The target is the Tat pathway signal sequence domain protein from Rhodobacterales.

Target sequence: MLLGQEGAAQAAPSISVEMNQIQQHEGACQLTFMLRNTLESDIATLVFETVLLTKDGAVNRLTLFDMRDVPSGTPRVRQFNVPALACVDLGQVLINGVAECSGNALDAQTCIQALQFPSRIDVEILG

Starting nanobody, numbered sequentially rather than by an antibody scheme: QVQLQESGGGLVQAGGSLRLSCAASGRIDGLLMMGWYRQAPGKERELVATIFVIGYLYYADSVRGRFTIARDNAKNTVYLQMNSLNPEDTAVYYCNAVDANYTRLTLRIYWGQGTQVTVSS

Computed backbone of the complex, before any changes:
């Protein structure tokens, strides 16, 4: 079996929205996302309709996470301070909908279909 | 405002099954989830199961593998199939719904009146 040739195949282009870190601040839980765009086109606007869930799966709150622009090939770090939330209470981040996902040369359907939501921490993104 | 109507409770022997249903009616801005809580005498109300409109499910550890939640896609109705019931499942079961409005960033939380489930040994 020739593994080197198959292993060199290019990964499909995607928009990775990674749950990277949460950090307790006084009066707020800070959520840090790492975004990587391997499409050939820039994302001009990316906005999520989000629900924060407790560890027991209960709805804590609604929020909009405006990720702003995500250029092709340039990673972006986006941080959000969620007031009146203890990080220990945060269980999951639910992407309930995508309010905007587009760019000058990037239609909404292609943009949304390319989204991936990995997590490097115990808080998962459901989406 | 939203109203929740539960049905399907009753008396059943241990090892038996019941199916609860809950229908939501009234003005719904953006239904986020429906689910079931329960409260036994002298205990706090606990979450049993939820189903999110986008398809995600949650079950309490005490019911996982025995209870199944499902939603009728054509209706705002949720069902809880409860199998292998034991006396510790005896409680009032409350339907719960959360309605979301992203324009106003508001949540509205609704509760049914409850339906009694009694599991005899």
């Amino acid at each position: 079996m020739l593994l080197g040739q198959e292993g060199a195949a290019q990964a499909a282009p995607s928009i990775s929205v990674e749950m990277n870190q949460i950090q307790q601040h006084e009066g707020a839980c800070q959520l840090t996302f790492m975004l990587r765009n391997t499409l050939e086109s820039d994302i001009a606007t990316l906005v999520f309709e989000t629900v924060l869930l407790t560890k027991d799966g209960a709805v804590n709150r609604l929020t909009l996470f405006d990720m702003r622009d995500v250029p092709s090939g340039t990673p972006r770090v986006r941080q959000f301070n969620v007031p009146a939330l203890a990080c220990v209470d945060l269980g999951q981040v639910l992407i309930n909908g995508v309010a905007e996902c587009s760019g000058n040369a990037l239609d909404a359907q292609t943009c949304i279909q390319a989204l991936q939501f990995p997590s490097r921490i115990d808080v998962e993104i459901l989406g | 405002q939203v109203q929740l109507q539960e049905s399907g409770g009753g008396l059943v022997q241990a090892g038996g099954s019941l199916r609860l249903s809950c229908a939501a009616s009234g003005r719904i801005d953006g239904l986020l989830m429906m689910g079931w809580y329960r409260q036994a005498p002298g205990k706090e109300r606990e979450l049993v199961a939820t189903i999110f409109v986008i398809g995600y499910l949650y079950y309490a550890d005490s019911v996982r593998g025995r209870f199944t939640i499902a939603r009728d896609n054509a209706k705002n109705t949720v069902y809880l199939q409860m199998n292998s019931l034991n006396p510790e499942d005896t409680a009032v079961y409350y339907c719960n719904a959360v309605d979301a409005n992203y324009t106003r960033l508001t949540l509205r939380i609704y509760w049914g009146q409850g339906t009694q489930v009694t599991v005899s040994s």

All structures and all gains or losses in binding described here are computational predictions, and none has been checked by experiment.

Design 1 makes the edit p.Leu32Tyr in CDR1 of the starting nanobody, which serves as the initial reference. The original leucine rests against target Val51, Val59 and Asn96. The design ranks far worse and is discarded. No reliable binding pose emerges, so the tyrosine's contacts are unknown, but its ring may be too large for the space the leucine fills.

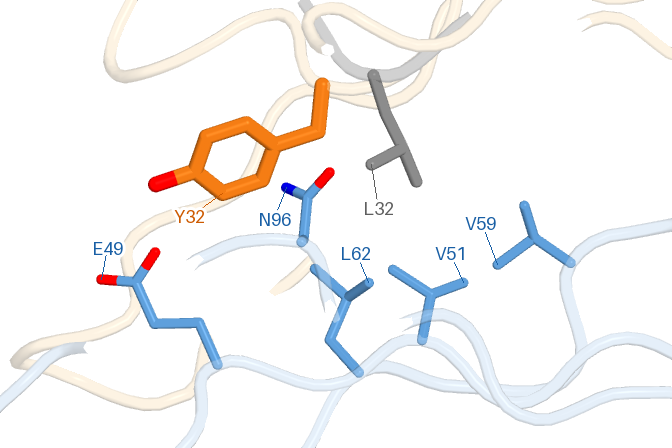
The p.Leu32Tyr edit near target Val51, Val59 and Asn96, with the old side chain in gray, the new one in orange and target residues in blue. The close-ups each come from a single predicted structure, whose polar contacts are dashed; a bond that most other predictions lack is treated as absent in the text.

Design 2 carries p.Tyr58Phe in CDR2, where the tyrosine lies against target Asp56. Predicted affinity increases, and this design becomes the reference. The phenylalanine trades Asp56 for target Leu53, Gly57, Gln92 and Leu126. Without a hydroxyl that needs water or a polar partner, the ring can probably settle against the two leucines.

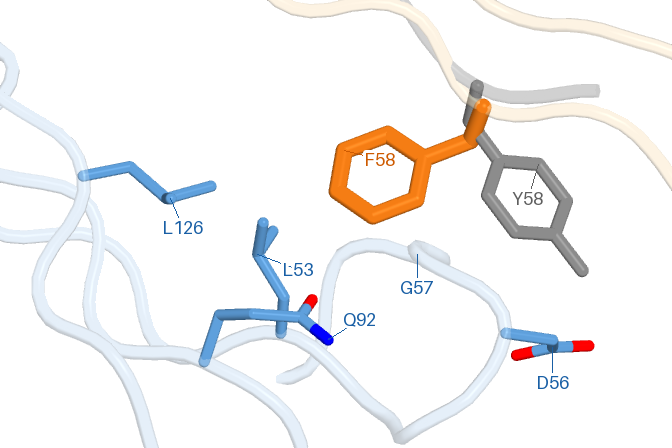
The p.Tyr58Phe edit with target Leu53, Asp56, Gly57, Gln92 and Leu126.

Design 3 combines p.Tyr56Phe in CDR2 with p.Ala100Gly and p.Leu107Tyr in CDR3. In the reference, binder Tyr56 touches target Leu94 and Leu126 and hydrogen-bonds to the backbone of Gly127. Binder Ala100 meets target Leu62, and binder Leu107 lies on target Val59, Arg61 and Leu62. The combination outperforms the reference in silico, and all three edits are carried forward.

Phe56 loses the hydrogen bond but still touches the same target residues, while Gly100 only grazes target Leu62. Tyr107 covers target Val59 through Leu62 and forms hydrogen bonds to the backbone of Val59 and Asn60. Elsewhere, binder Leu32 exchanges target Val59 and Asn96 for Leu62, binder Val98 reaches target Val59, and binder Tyr102 leaves target Leu64. The new backbone bonds are a plausible source of the gain, although the three contributions cannot be separated.

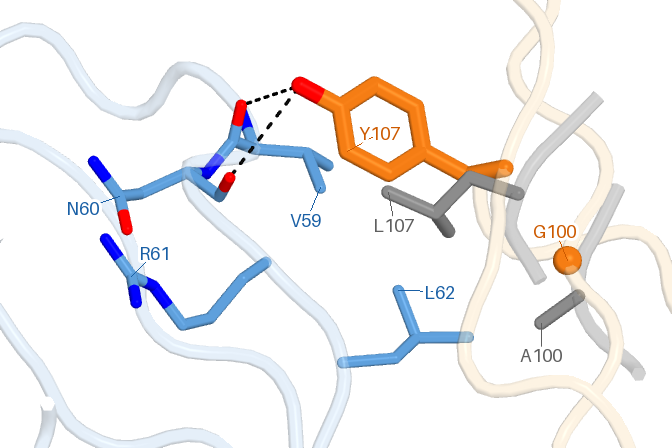
The p.Leu107Tyr and p.Ala100Gly edits with target Val59, Asn60, Arg61 and Leu62.

Design 4 introduces p.Tyr102Phe in CDR3. The tyrosine contacts target Glu49, Thr50, Leu62 and Asn96 and hydrogen-bonds to the Thr50 backbone. Predicted binding is improved, making this the new reference. Phe102 keeps the same neighbors without the hydrogen bond, while binder Phe56 loses target Leu94 and binder Tyr107 loses target Arg61. The ring seems to be what matters here, and the hydroxyl's bond may not have repaid the cost of removing it from water.

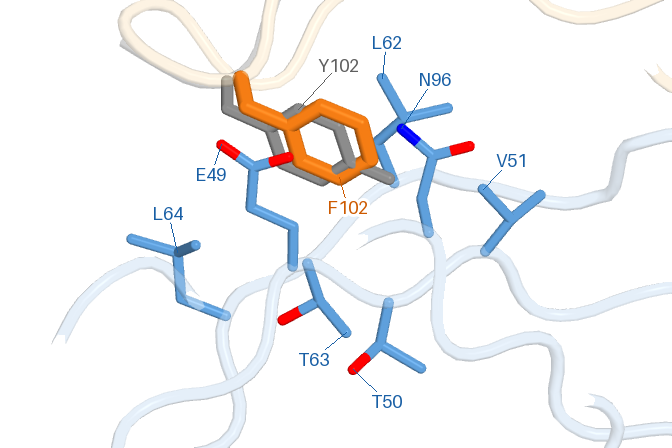
The p.Tyr102Phe edit among target Glu49, Thr50, Leu62 and Asn96.

Design 5 applies p.Phe102Ile to the same ring, which sits among target Glu49, Thr50, Leu62 and Asn96. Predicted affinity decreases sharply, so phenylalanine stays. Isoleucine retains these contacts except Thr50. New contacts appear elsewhere, including a hydrogen bond from binder Thr103 to target Glu49, but binder Tyr107 loses its bond to target Val59, and binder Leu47 and Phe58 lose target Asp56 and Gln92, respectively. A shorter, branched side chain probably fills the site poorly and shifts the wider interface.

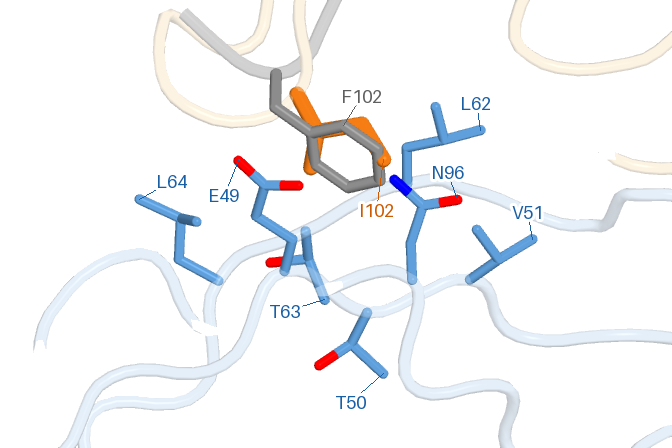
The p.Phe102Ile edit among target Glu49, Thr50, Leu62 and Asn96.

Design 6 contains p.Val98Ile, at a CDR3 position that touches target Val59. Predicted binding is essentially unchanged, and the edit is not kept. Isoleucine also touches Val59, while binder Leu47 loses its contact with target Asp56. The extra carbon appears to be tolerated without finding a new partner.

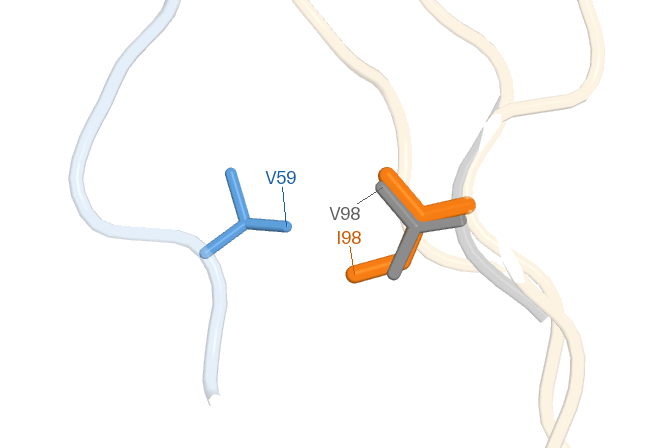
The p.Val98Ile edit beside target Val59.

Design 7 brings together p.Met33Arg in CDR1 with p.Asn101Pro and p.Phe102Trp in CDR3. Binder Met33 only brushes target Gly57 and Val59, and binder Asn101 has marginal contact with target Leu62. Phe102 occupies its site at target Glu49, Thr50, Leu62 and Asn96. The design underperforms in silico by a wide margin, and none of the edits is retained. The complex cannot be modelled with confidence. An oversized tryptophan, a proline that constrains the loop or a new charge near target Val59 could each be responsible.

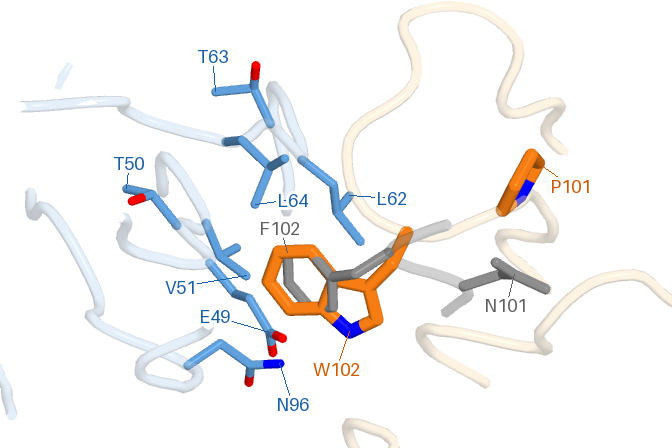
The p.Phe102Trp and p.Asn101Pro edits with target Glu49, Thr50, Leu62 and Asn96.

Design 8 makes the edit p.Leu57Ile at a CDR2 residue with no persistent target contact. It ranks about level with the reference, which stands. Isoleucine likewise stays clear of the target, which probably explains the neutral result, although binder Tyr107 regains contact with target Arg61.

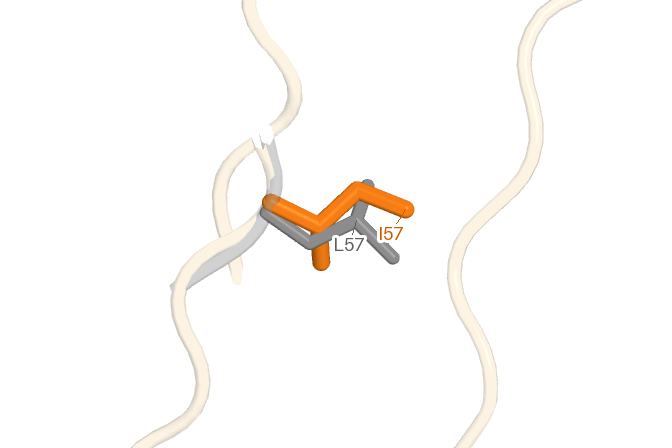
The p.Leu57Ile edit, with no target residue near enough to be drawn.

Design 9 combines p.Phe58Ile, p.Leu105Asn and p.Tyr107Pro. Binder Phe58 contacts target Leu53, Gly57, Gln92 and Leu126, and Leu105 in CDR3 rests on target Thr63. Binder Tyr107 touches target Val59, Asn60 and Leu62, bonding to the backbone of the first two. Predicted affinity is much lower, and the reference is kept.

Ile58 reaches only target Gly57, and Asn105 skims target Arg61 and Leu62. Pro107 still meets target Val59 and Leu62 but forms neither hydrogen bond. Other contacts shift too, with binder Leu32 gaining target Val51 and Asn96 and binder Phe52 losing target Leu53. The loss of both aromatic packing and backbone bonds is a likely cause, but no single edit can be blamed.

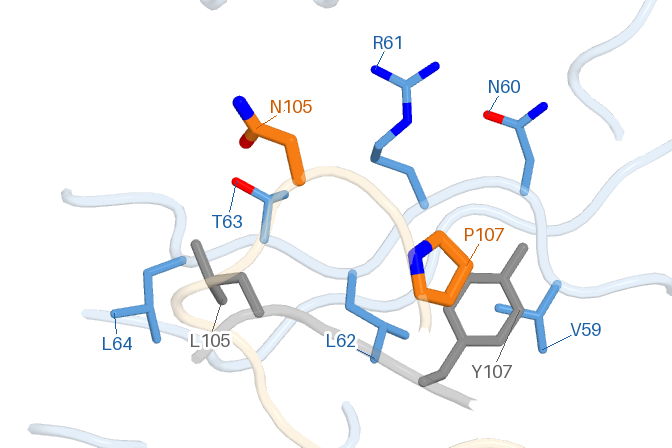
The p.Tyr107Pro and p.Leu105Asn edits along target Val59 to Leu64.

Design 10 carries p.Leu105Met alone, replacing the leucine that lies on target Thr63. Predicted binding is reduced, and leucine is retained. Methionine spreads across target Leu62, Thr63 and Leu64, so lost contacts do not explain the result. One possibility is that its more flexible side chain costs more to hold in place.

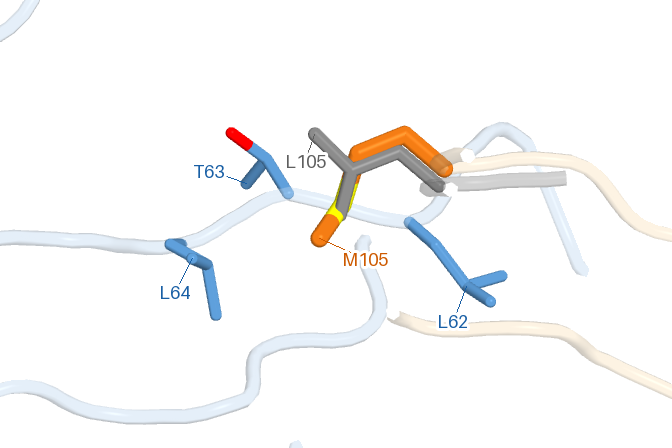
The p.Leu105Met edit with target Leu62, Thr63 and Leu64.

Design 11 introduces p.Ile28Leu in CDR1, where the isoleucine makes no lasting contact with the target. Predicted affinity stays about the same, and the edit is not adopted. Leucine makes no lasting contact either, consistent with a conservative exchange outside the interface.

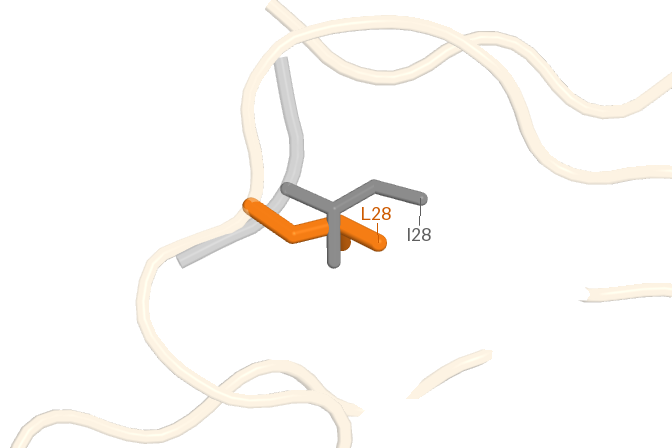
The p.Ile28Leu edit, with no target residue within drawing distance.

Design 12 applies p.Tyr107Arg. The tyrosine lies against target Val59, Asn60 and Leu62 and hydrogen-bonds to the backbone of Val59 and Asn60. This design ranks far worse than the reference and is set aside. Arginine keeps the Asn60 bond and the Leu62 contact but loses the Val59 bond and the packing on Val59 and Asn60, while binder Phe56 regains target Leu94. This isolated edit suggests that the site needs the tyrosine's combination of a flat ring and backbone bonding, which a flexible, charged side chain only partly supplies.

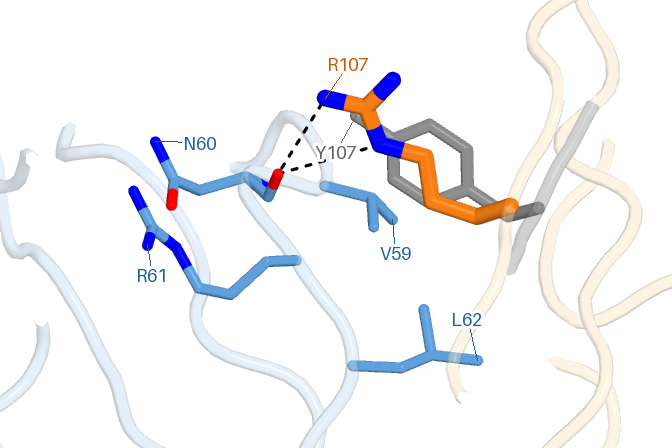
The p.Tyr107Arg edit with target Val59, Asn60, Arg61 and Leu62.

Design 13 contains p.Phe52Met, p.Phe58Ser and p.Leu105Ile. Phe52 in CDR2 sits on target Leu53 and Leu94, binder Phe58 on target Leu53, Gly57, Gln92 and Leu126, and binder Leu105 on target Thr63. Predicted binding is greatly reduced, and all three edits are dropped.

Met52 meets target Val51 and Leu94, Ser58 has no stable partner, and Ile105 touches target Thr63 and Leu64. Binder Tyr107 also loses both its bond to and its packing on target Val59. Removing both rings from target Leu53 plausibly uncovers a hydrophobic patch, though the individual effects are unresolved.

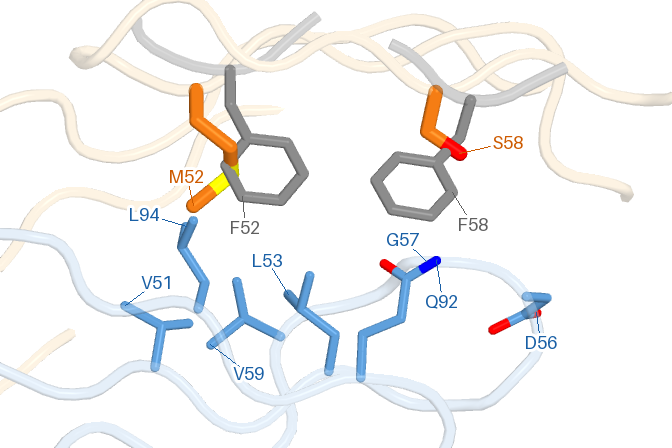
The p.Phe52Met and p.Phe58Ser edits with target Val51, Leu53, Gly57, Gln92 and Leu94.

Design 14 makes the edit p.Leu105Tyr at the binder's contact with target Thr63. Predicted affinity decreases substantially, leaving the reference in place. Tyrosine touches both Thr63 and target Leu64, and the contacts offer no clear explanation. Together with the methionine result, this suggests that a compact side chain suits the position better than one with greater reach.

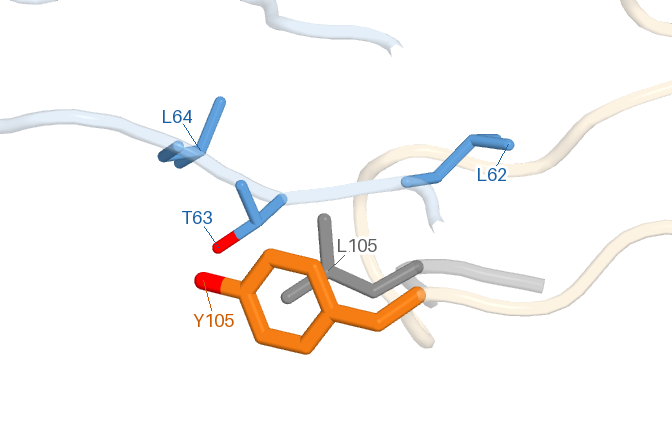
The p.Leu105Tyr edit with target Leu62, Thr63 and Leu64.

Design 15 carries p.Phe56Ile, replacing a ring that touches target Leu126 and Gly127. It performs on a par with the reference in silico, and phenylalanine is kept. Isoleucine holds Leu126 and exchanges Gly127 for target Leu94. Hydrophobic contact appears to be enough here, whether aromatic or aliphatic.

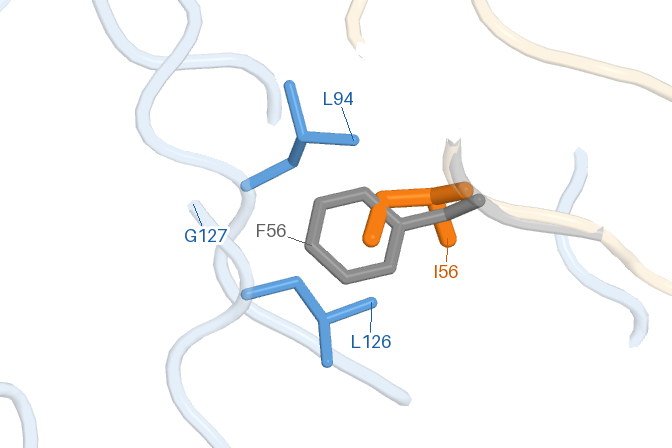
The p.Phe56Ile edit with target Leu94, Leu126 and Gly127.

Design 16 introduces p.Phe102Ala, where the ring contacts target Glu49, Thr50, Leu62 and Asn96. Predicted affinity is far lower, and the edit is rejected. No dependable bound arrangement is found. As with isoleucine, the result suggests that the interface relies on a ring at this site, most of which a methyl group would leave empty.

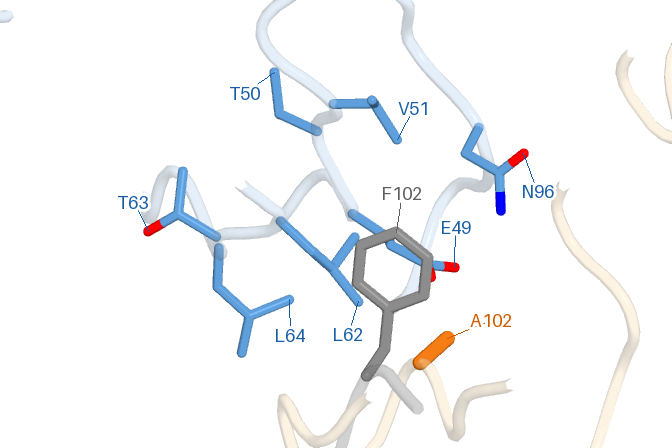
The p.Phe102Ala edit among target Glu49, Thr50, Leu62 and Asn96.

The best design overall is design 4, which carries p.Tyr56Phe, p.Tyr58Phe, p.Ala100Gly, p.Tyr102Phe and p.Leu107Tyr. It ranks far better than the starting nanobody, and its interface is predicted with confidence.

Final sequence: QVQLQESGGGLVQAGGSLRLSCAASGRIDGLLMMGWYRQAPGKERELVATIFVIGFLFYADSVRGRFTIARDNAKNTVYLQMNSLNPEDTAVYYCNAVDGNFTRLTYRIYWGQGTQVTVSS

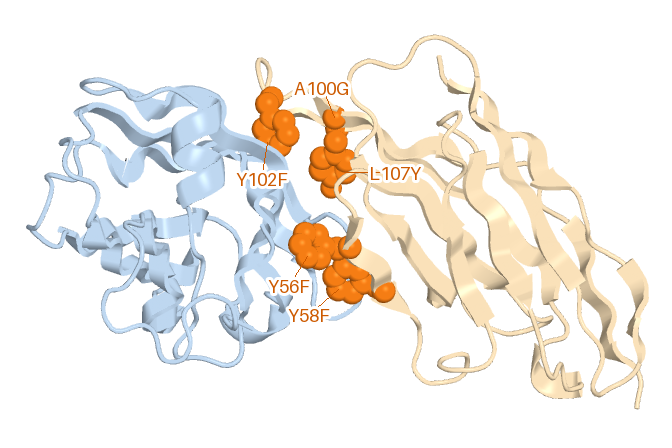
The whole final complex, with the target in pale blue, the binder in pale orange and side chains that differ from the start as orange spheres.

The predictions favor a binder that lays aromatic and other nonpolar side chains across the target's largely hydrophobic strands. Phenylalanine is preferred over tyrosine at binder position 102, against target Glu49, Thr50, Leu62 and Asn96, and at position 58, against target Leu53, Gly57, Gln92 and Leu126. Tyrosine is favored at position 107, where it combines packing with hydrogen bonds to the backbone of target Val59 and Asn60. Leucine is the best residue tried at position 105, over target Thr63. Binder Phe52, Ile54 and Phe56 extend the nonpolar cover over target Leu53, Leu94 and Leu126, although the first two are not tested individually. Isoleucine serves about equally well at position 56, and conservative exchanges at 28, 57 and 98 make little difference.

The predictions disfavor isoleucine or alanine at binder position 102, arginine at 107, tyrosine at 32, and methionine or tyrosine at 105. Combinations that remove the ring at 58 or place tryptophan at 102 also rank poorly, with the cause less certain. An extra hydrogen bond or a broader set of contacts does not by itself raise predicted affinity for this target, where the fit of each side chain appears to matter more.